Side-chain swaps in a nanobody against a putative pterin-4-alpha-carbinolamine dehydratase

The target was a putative pterin-4-alpha-carbinolamine dehydratase: MSRVEPLSREAIEAALAELPGWTYADDRLQKTYTFGSFREAVSFIVRIAFEAEQLNHHPELHNVYNRVTLALTTHAAGNRVTARDVELARAIERIAWVK

The starting binder was a nanobody, numbered sequentially along its chain: EVQLVESGGGLVQPGGSLRLSCAASGRSISSVYVAWYRQAPGKGRELVAGILVDDDLIYADSVKGRFTISRDNAKNTLYLQMNSLRPEDTAVYYCAALRLRPTPKPTDGSGIHFYWGQGTLVTVSS

Predicted complex (target, then binder):
């Protein structure tokens, strides 16, 4: 299965059912995480960076103090959501869960 | 700029040990986040071990209990001690440094900068 193919809306909605707090809009999967401190937010960002590099798929990331907003889309698919974005979201949730 | 040079790779029998070194220059290793990755033939690059905030250590499940990441700030060097090596540990091992840079807008990771060494080959074979 090609990971560069855009997912149908039905496939995206099915994936979101297993991804608490993630939303789909504007051709992106998005979630904001809030931590108890800036230090905790930075630790999360570093872990995501290591995982994203392993997957060779990287999020858009915005950090303001203790908040981290992630937006996932696949540029090679015309800035559409693909299975690669879902895979990355699952990996990020595993990082956040083990916190 | 951070420059990274790995050494210590080689041929080793199953059950053997190797210690990899990564000499850093251009910036103190204490001012960046560091990790070892590996890439087996025909496979994607895999995170092996990393040193995070406050020297918190992470390891891939496949190497826990066998590999130890450490650093020597005085020598500006990162290490990977690999014990109980298996044929599936055969790969090119890469030293990586991660530097975070603030960005005013969300971008495709433009505030996250990775620096890579050229890699050192580890072959585990009888």
């Amino acid at each position: 299965m090609s990971r560069v193919e855009p997912l149908s809306r039905e496939a995206i909605e099915a994936a979101l059912a297993e991804l608490p707090g993630w939303t789909y809009a504007d051709d992106r999967l998005q979630k904001t995480y809030t931590f108890g401190s800036f230090r905790e937010a930075v630790s999360f960002i570093v872990r995501i960076a290591f995982e994203a590099e392993q997957l060779n798929h990287h999020p858009e990331l915005h950090n303001v103090y203790n908040r981290v907003t992630l937006a996932l889309t696949t540029h090679a698919a015309g800035n559409r959501v693909t299975a690669r974005d879902v895979e990355l979201a699952r990996a990020i949730e595993r990082i956040a869960w083990v916190k | 700029e951070v420059q990274l040079v790995e050494s210590g790779g080689g041929l080793v029998q199953p059950g053997g040990s190797l210690r990899l070194s990564c000499a850093a220059s251009g910036r103190s290793i204490s001012s960046v986040y560091v990790a070892w990755y590996r890439q087996a033939p025909g496979k994607g690059r895999e995170l092996v071990a990393g040193i995070l905030v406050d020297d918190d250590l992470i390891y891939a499940d496949s190497v826990k209990g066998r590999f130890t990441i450490s650093r020597d700030n005085a020598k500006n060097t990162l290490y990977l001690q690999m014990n109980s090596l298996r044929p599936e540990d055969t790969a090119v091992y890469y030293c990586a440094a991660l530097r975070l840079r603030p960005t005013p807008k969300p971008t495709d990771g433009s505030g996250i900068h990775f620096y890579w060494g050229q890699g050192t080959l580890v072959t585990v074979s009888s």

All structures and binding effects were predicted by computation rather than measured.

The first variant carried G109S, and its predicted binding was stronger than that of the starting design. In the binder's CDR3, Gly109 had only grazed target Pro59. Ser109 hydrogen-bonded to the backbone of target Pro59 and Leu61 and also paired its own backbone with Leu61. Binder Thr107 gained a backbone hydrogen bond with target Asn63, although binder Leu100 lost its packing on target Ile45. Serine probably helped align the loop along the target strand, and this variant became the running best.

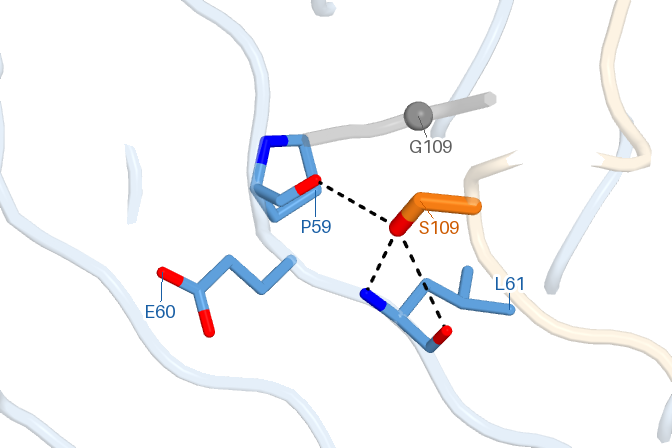
G109S beside target Pro59, Glu60 and Leu61, with the old side chain gray, the new one orange and target residues blue. These views use one predicted model apiece and draw its polar contacts as dashes; a bond that most other predictions lack is treated as absent in the text.

On assessment, F114N seemed to hurt predicted binding severely. Phe114 in CDR3 had rested on Ala49, Phe50 and Glu53 of the target helix, and the variant could not be reliably placed on the target. A small polar amide was presumably a poor substitute for an aromatic ring on this largely nonpolar patch.

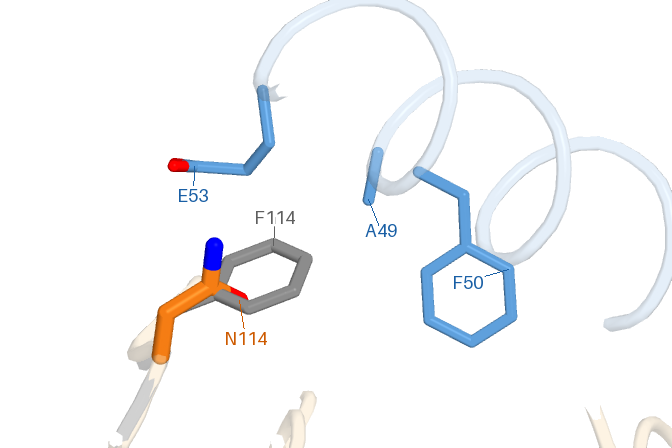
F114N overlaid on the earlier pose, with target Ala49, Phe50 and Glu53.

Once the binder acquired L100E+S109T, the complex was predicted to be far less stable. In CDR3, Leu100 had lightly touched target Val42, Ile45 and Val46, while Ser109 bonded to the target backbone. No dependable binding arrangement emerged. A charge beside hydrophobic residues or an extra methyl group near those hydrogen bonds could have been responsible, but neither swap was tested alone.

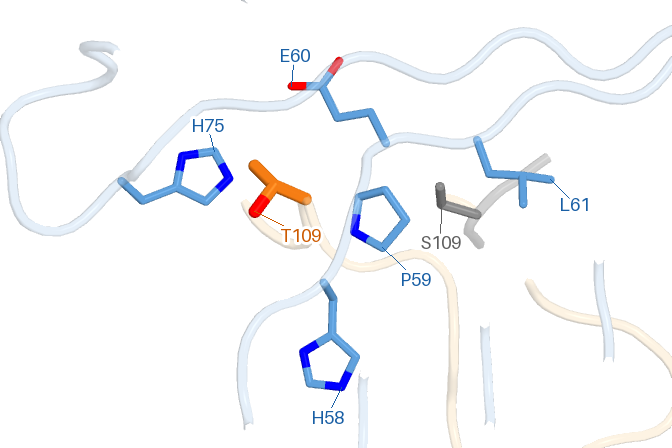
S109T overlaid on the earlier pose, with target His58, Pro59, Glu60, Leu61 and His75.

The P104G variant was expected to bind about as tightly as the running best. Proline and glycine at this CDR3 position both merely brushed target Phe38, so there was apparently little packing to lose. The swap was not adopted at this step.

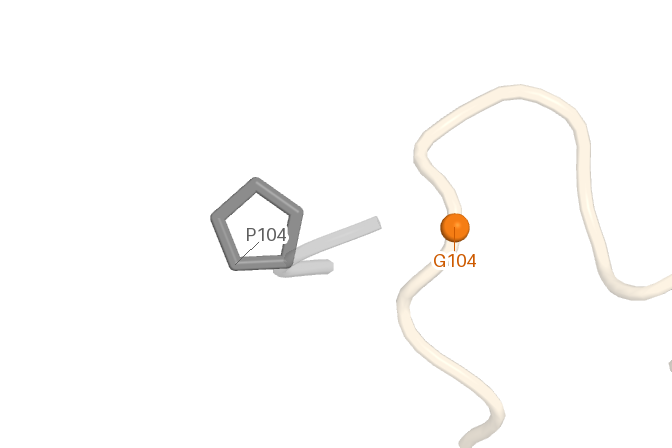
P104G with the old binder overlaid on the new pose and no target residue near enough to draw.

According to the model, A35V+L98F likely diminished binding by a wide margin. Ala35 in CDR1 and Leu98 in CDR3 had both lain against target Phe50, with Leu98 also reaching target Val46 and Ala49. The variant's position on the target was uncertain. Enlarging two side chains around the same ring may have overcrowded a close fit.

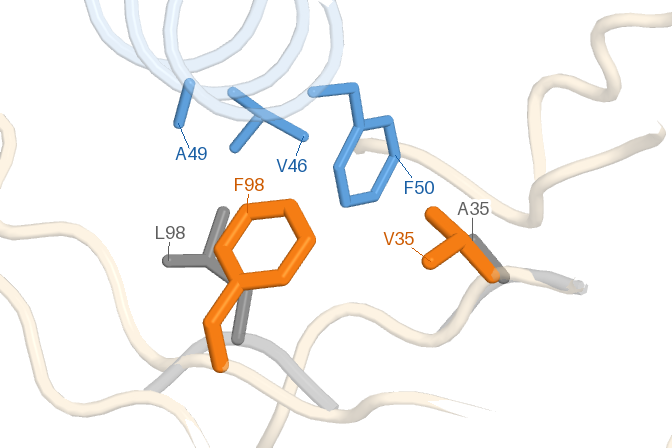
A35V+L98F overlaid on the earlier pose, with target Val46, Ala49 and Phe50.

With P102F+T107L in place, computed binding was much stronger than for the running best. In CDR3, Pro102 had made no lasting contact, whereas Phe102 packed against target Phe38 and Val42. Leu107 kept the backbone bond to target Asn63 and added packing on target Ile45 and Leu61. Binder Leu100 returned to target Ile45, and binder Asp54 settled against target Arg39. Both new side chains plausibly buried hydrophobic surface, although their shares of the gain could not be separated. The pair joined G109S in the running best.

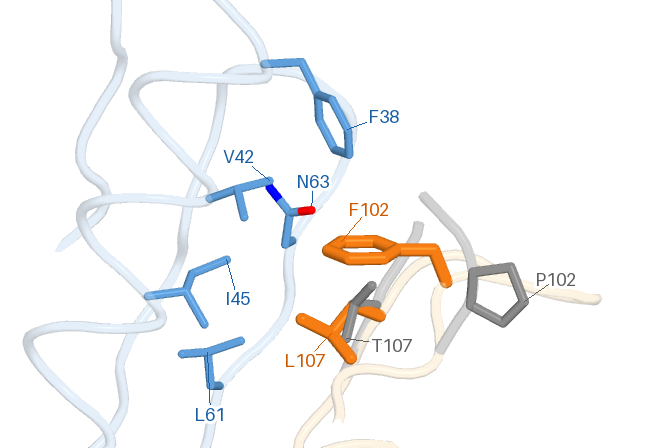
P102F+T107L with target Phe38, Val42, Ile45, Leu61 and Asn63.

Next came Y33F+L100I, whose predicted binding was weaker than that of the running best. In CDR1, Phe33 kept the tyrosine's contact with target Val46 and added target Phe50, from which binder framework Leu47 withdrew. In CDR3, Leu100 had packed against target Ile45, but Ile100 only skimmed Ile45 and Val46. Isoleucine's branching near the backbone may have fitted less well, although loss of the tyrosine hydroxyl could also have mattered.

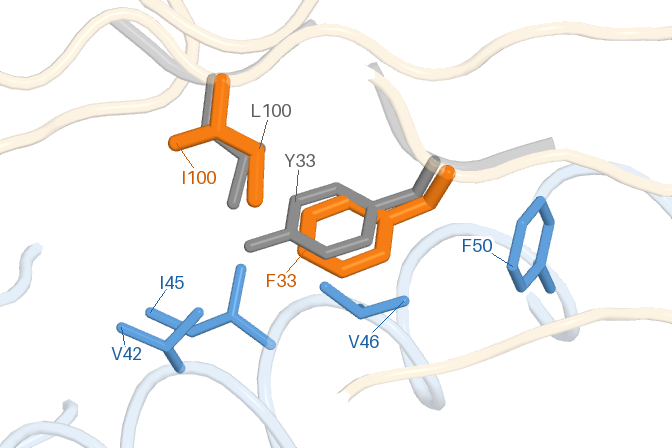
Y33F+L100I with target Val42, Ile45, Val46 and Phe50.

In the modelling, L52F+L107R seemed to hurt binding greatly. Leu52 in CDR2 had contacted target Arg47 and Phe50, and Leu107 in CDR3 had covered target Ile45 and Leu61. No trustworthy complex was obtained. Crowding by the larger ring and burial of arginine's charge on a hydrophobic patch were both possible causes.

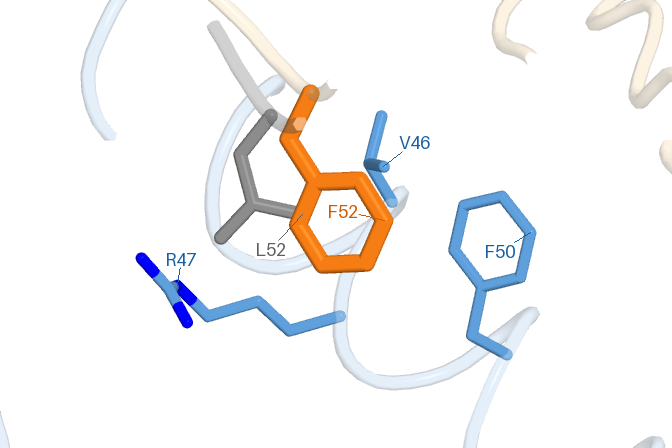
L52F with target Val46, Arg47 and Phe50.

When the binder took on L100F+F114W, the modelled complex became much less stable. In CDR3, Phe100 extended the leucine's contact with target Ile45 to Val42 and Val46. Trp114 retained target Ala49, Phe50 and Glu53 and added a hydrogen bond to Glu53. Binder Ile58 also reached Phe50, while framework Tyr37 and Leu47 lost their packing on target Gln54. The larger rings may have shifted the binder, but the contacts did not explain so large a decline.

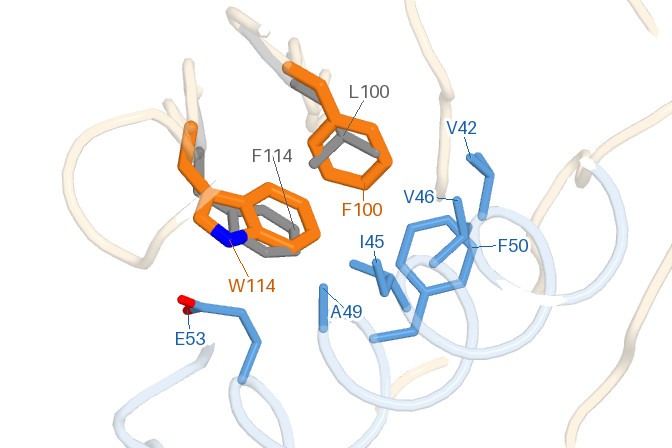
L100F+F114W with target Val42, Ile45, Val46, Ala49, Phe50 and Glu53.

Compared with the running best, the K105L variant was expected to bind more weakly. Neither lysine nor leucine at this CDR3 position touched the target consistently, so direct contacts offered no explanation. Lys105 was retained.

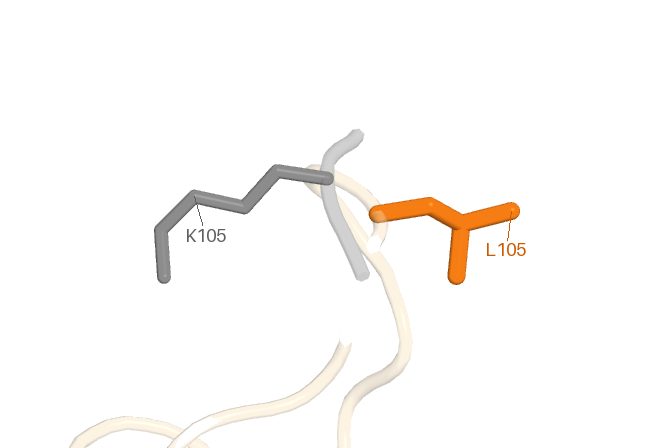
K105L, with no target residue near enough to draw.

The calculations indicated that P104G+P106H likely enhanced binding. In CDR3, position 104 had no persistent contact before or after, while His106 kept the proline's packing on target Val64 and added target Tyr65. Between them, binder Lys105 now lay against target Phe38 and Tyr65 and paired its backbone with Tyr65. Binder Leu47 lost its packing on target Gln54. Removing the prolines may have freed the loop to follow the target strand further. P104G alone had been neutral in an earlier background, which suggested a role for His106 without excluding a joint effect. Both swaps entered the running best.

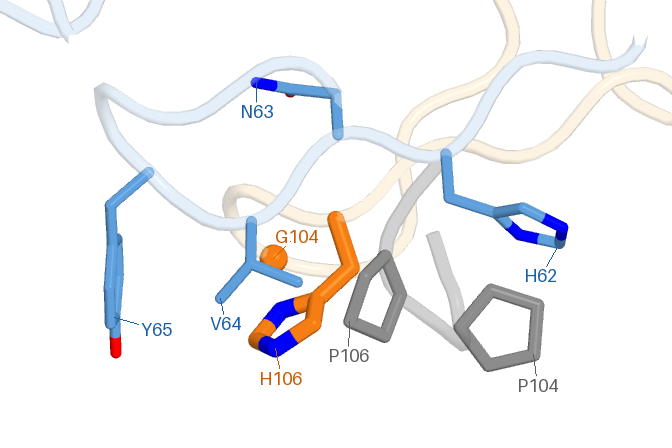
P104G+P106H with target His62, Asn63, Val64 and Tyr65.

With D56Y in place, predicted binding was about the same as for the running best. Asp56 in CDR2 had only just reached target Arg47, and Tyr56 found no regular partner, consistent with a peripheral position. The swap was set aside.

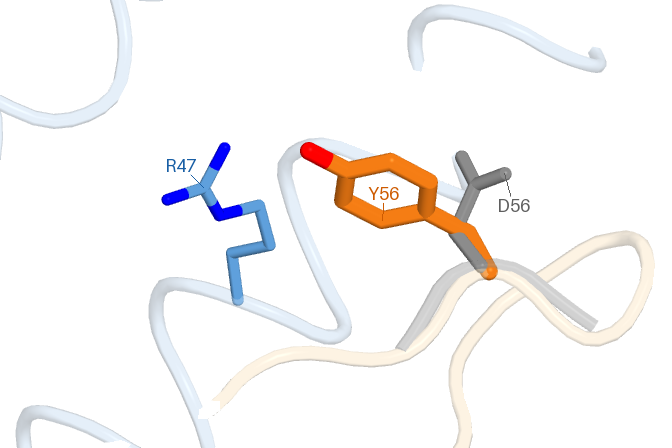
D56Y with target Arg47.

For the I58Q variant, computed binding was on par with that of the running best. Either side chain at this CDR2 position made only glancing contact with target Arg47 and Phe50. Binder Asp56 formed a salt bridge with Arg47 without evident net benefit, and Ile58 stayed.

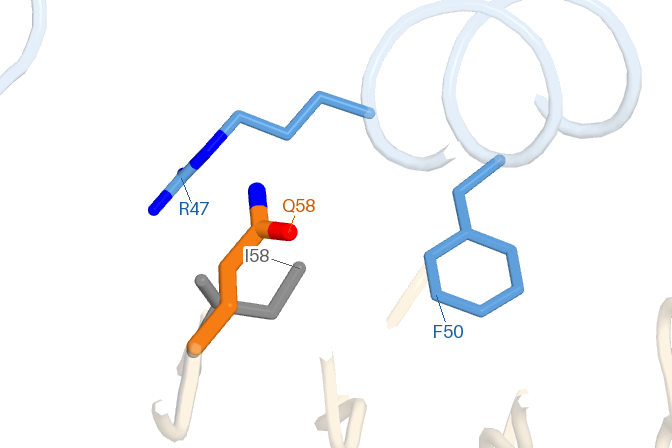
I58Q with target Arg47 and Phe50.

On evaluation, Y33D+I112Y appeared to hurt predicted binding badly. Asp33 in CDR1 still met target Val46, while position 112 in CDR3 moved from target Leu61 to Ala49. Binder Leu52 lost target Arg47 and Phe50, and binder Val53 lost target Val42. New contacts from binder Asp56 to Arg47 and from binder Ile58 to Phe50 evidently did not compensate. Either a carboxylate against valine or the bulkier tyrosine could have disturbed packing along the helix.

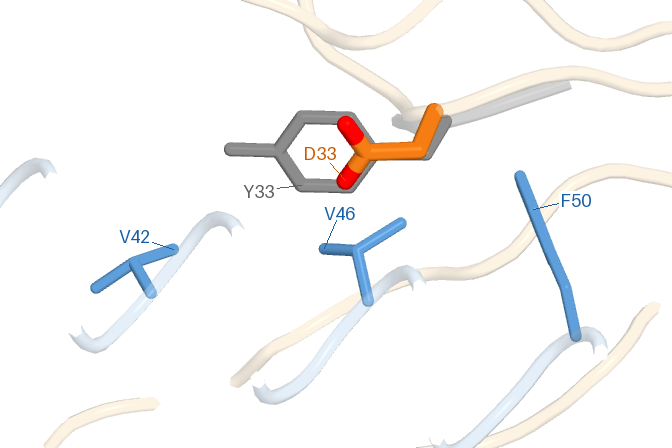
Y33D with target Val42, Val46 and Phe50.

After the binder acquired V34Y+D54N, the complex was predicted to be about as stable as before. Position 34 in CDR1 scarcely touched target Phe50 with either residue. In CDR2, Asn54 replaced the aspartate's salt bridge and packing with a hydrogen bond to the same partner, target Arg39, and binder Ile58 gained contact with target Arg47. The charge therefore seemed dispensable in this pairing. Neither swap was kept.

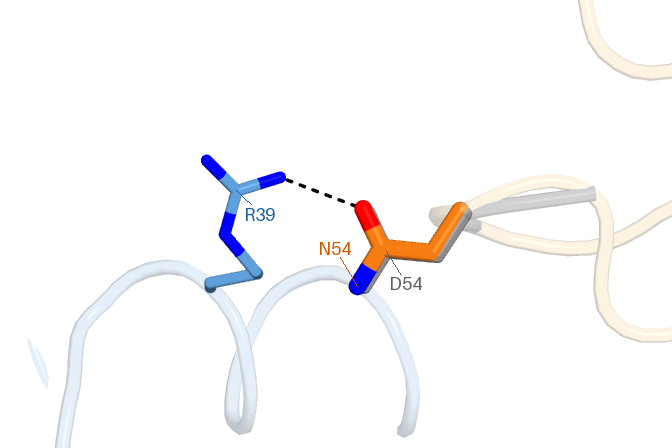
D54N with target Arg39.

The H106Y+D108T variant was expected to hold the target about as tightly as the running best. In CDR3, Tyr106 kept target Val64 but not Tyr65, and Thr108 lay against target His62 as aspartate had. Binder Ser109 regained a hydrogen bond to the backbone of target Pro59. These small changes may have balanced out, and the running best was unchanged.

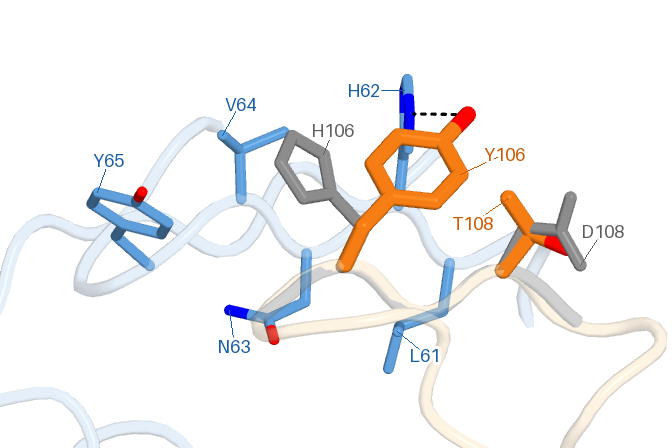
H106Y+D108T with target Leu61, His62, Asn63, Val64 and Tyr65.

By the model's estimate, V53F+K105R likely had no appreciable effect on binding. Phe53 in CDR2 met target Arg39, Val42 and Ser43, as valine had. Arg105 in CDR3 preserved the packing on target Phe38 and Tyr65 and the backbone bond, as might be expected of another long basic side chain. Binder Leu52 traded target Phe50 for Ser43, and binder Asp56 and Ile58 engaged target Arg47. The pair was not carried forward.

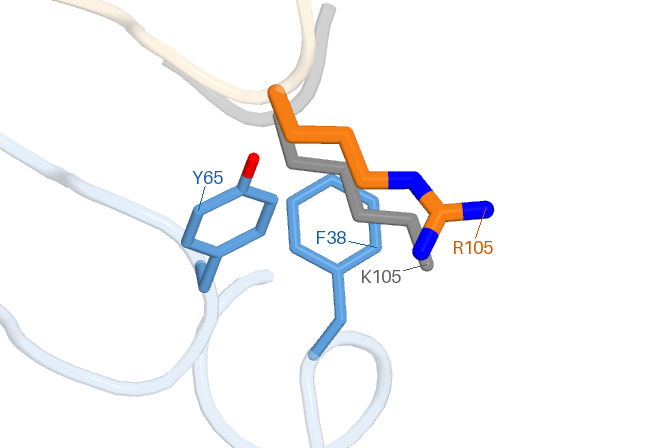
K105R with target Phe38 and Tyr65.

With L98I+D108G in place, modelled binding was weaker than for the running best. In CDR3, Ile98 kept target Ala49 and Phe50 but lost Val46. Gly108 only brushed target Leu61 and His62, where aspartate had packed against His62. Binder Phe114 also lost Phe50, although binder Leu47 recovered target Gln54. Looser helix packing, a more flexible loop or both could have accounted for the decline, and the pair was dropped.

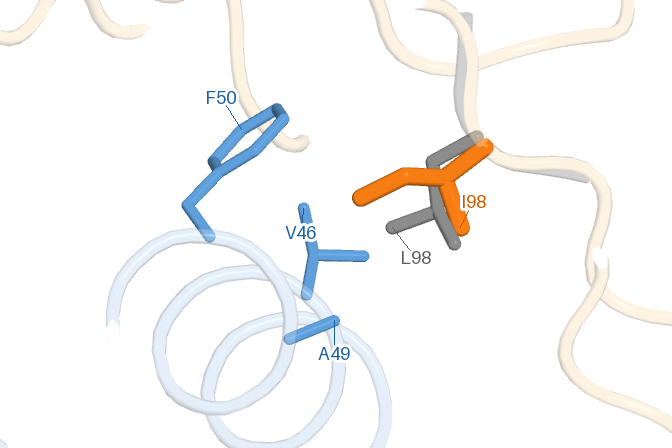
L98I with target Val46, Ala49 and Phe50.

The best design overall carried P102F+P104G+P106H+T107L+G109S. It had a confidently modelled interface and was predicted to bind far better than the starting nanobody.

Final sequence: EVQLVESGGGLVQPGGSLRLSCAASGRSISSVYVAWYRQAPGKGRELVAGILVDDDLIYADSVKGRFTISRDNAKNTLYLQMNSLRPEDTAVYYCAALRLRFTGKHLDSSGIHFYWGQGTLVTVSS

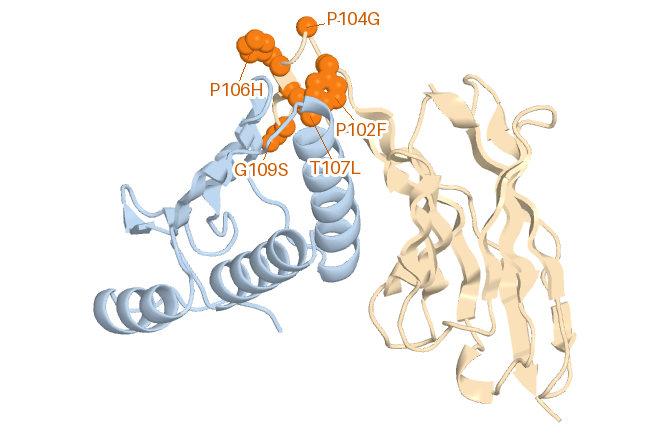
The whole final complex, with the target pale blue, the binder pale orange and side chains that differ from the start as orange spheres.

Taken together, the predictions favored a binder that covered the target's helical face with well-fitted hydrophobic side chains. Binder Tyr33, Ala35, Leu52, Leu98, Leu100 and Phe114 covered target Ile45, Val46, Ala49 and Phe50, with a small residue retained at 35, leucines at 52, 98 and 100, and aromatic rings at 33 and 114. Binder Phe102 extended this cover to target Phe38 and Val42. Framework Tyr37, Arg45, Leu47 and Trp116 of the binder met target Glu53 and Gln54 but were never varied.

The predictions also favored a CDR3 whose backbone paired with the target through binder positions 105, 107 and 109, opposite target Tyr65, Asn63 and Leu61. This went with a long basic residue at 105, leucine at 107, serine at 109 and replacement of the nearby prolines. Binder positions 34, 53, 54, 56 and 58 tolerated the swaps tried, as did 106 and 108 when given tyrosine and threonine. The clearest single change to avoid was asparagine at 114, followed by leucine at 105. On the evidence of paired swaps only, the predictions also disfavored charges at 33, 100 and 107, extra bulk at 35, 52, 98, 100, 109, 112 and 114, isoleucine at 98 or 100, and glycine at 108.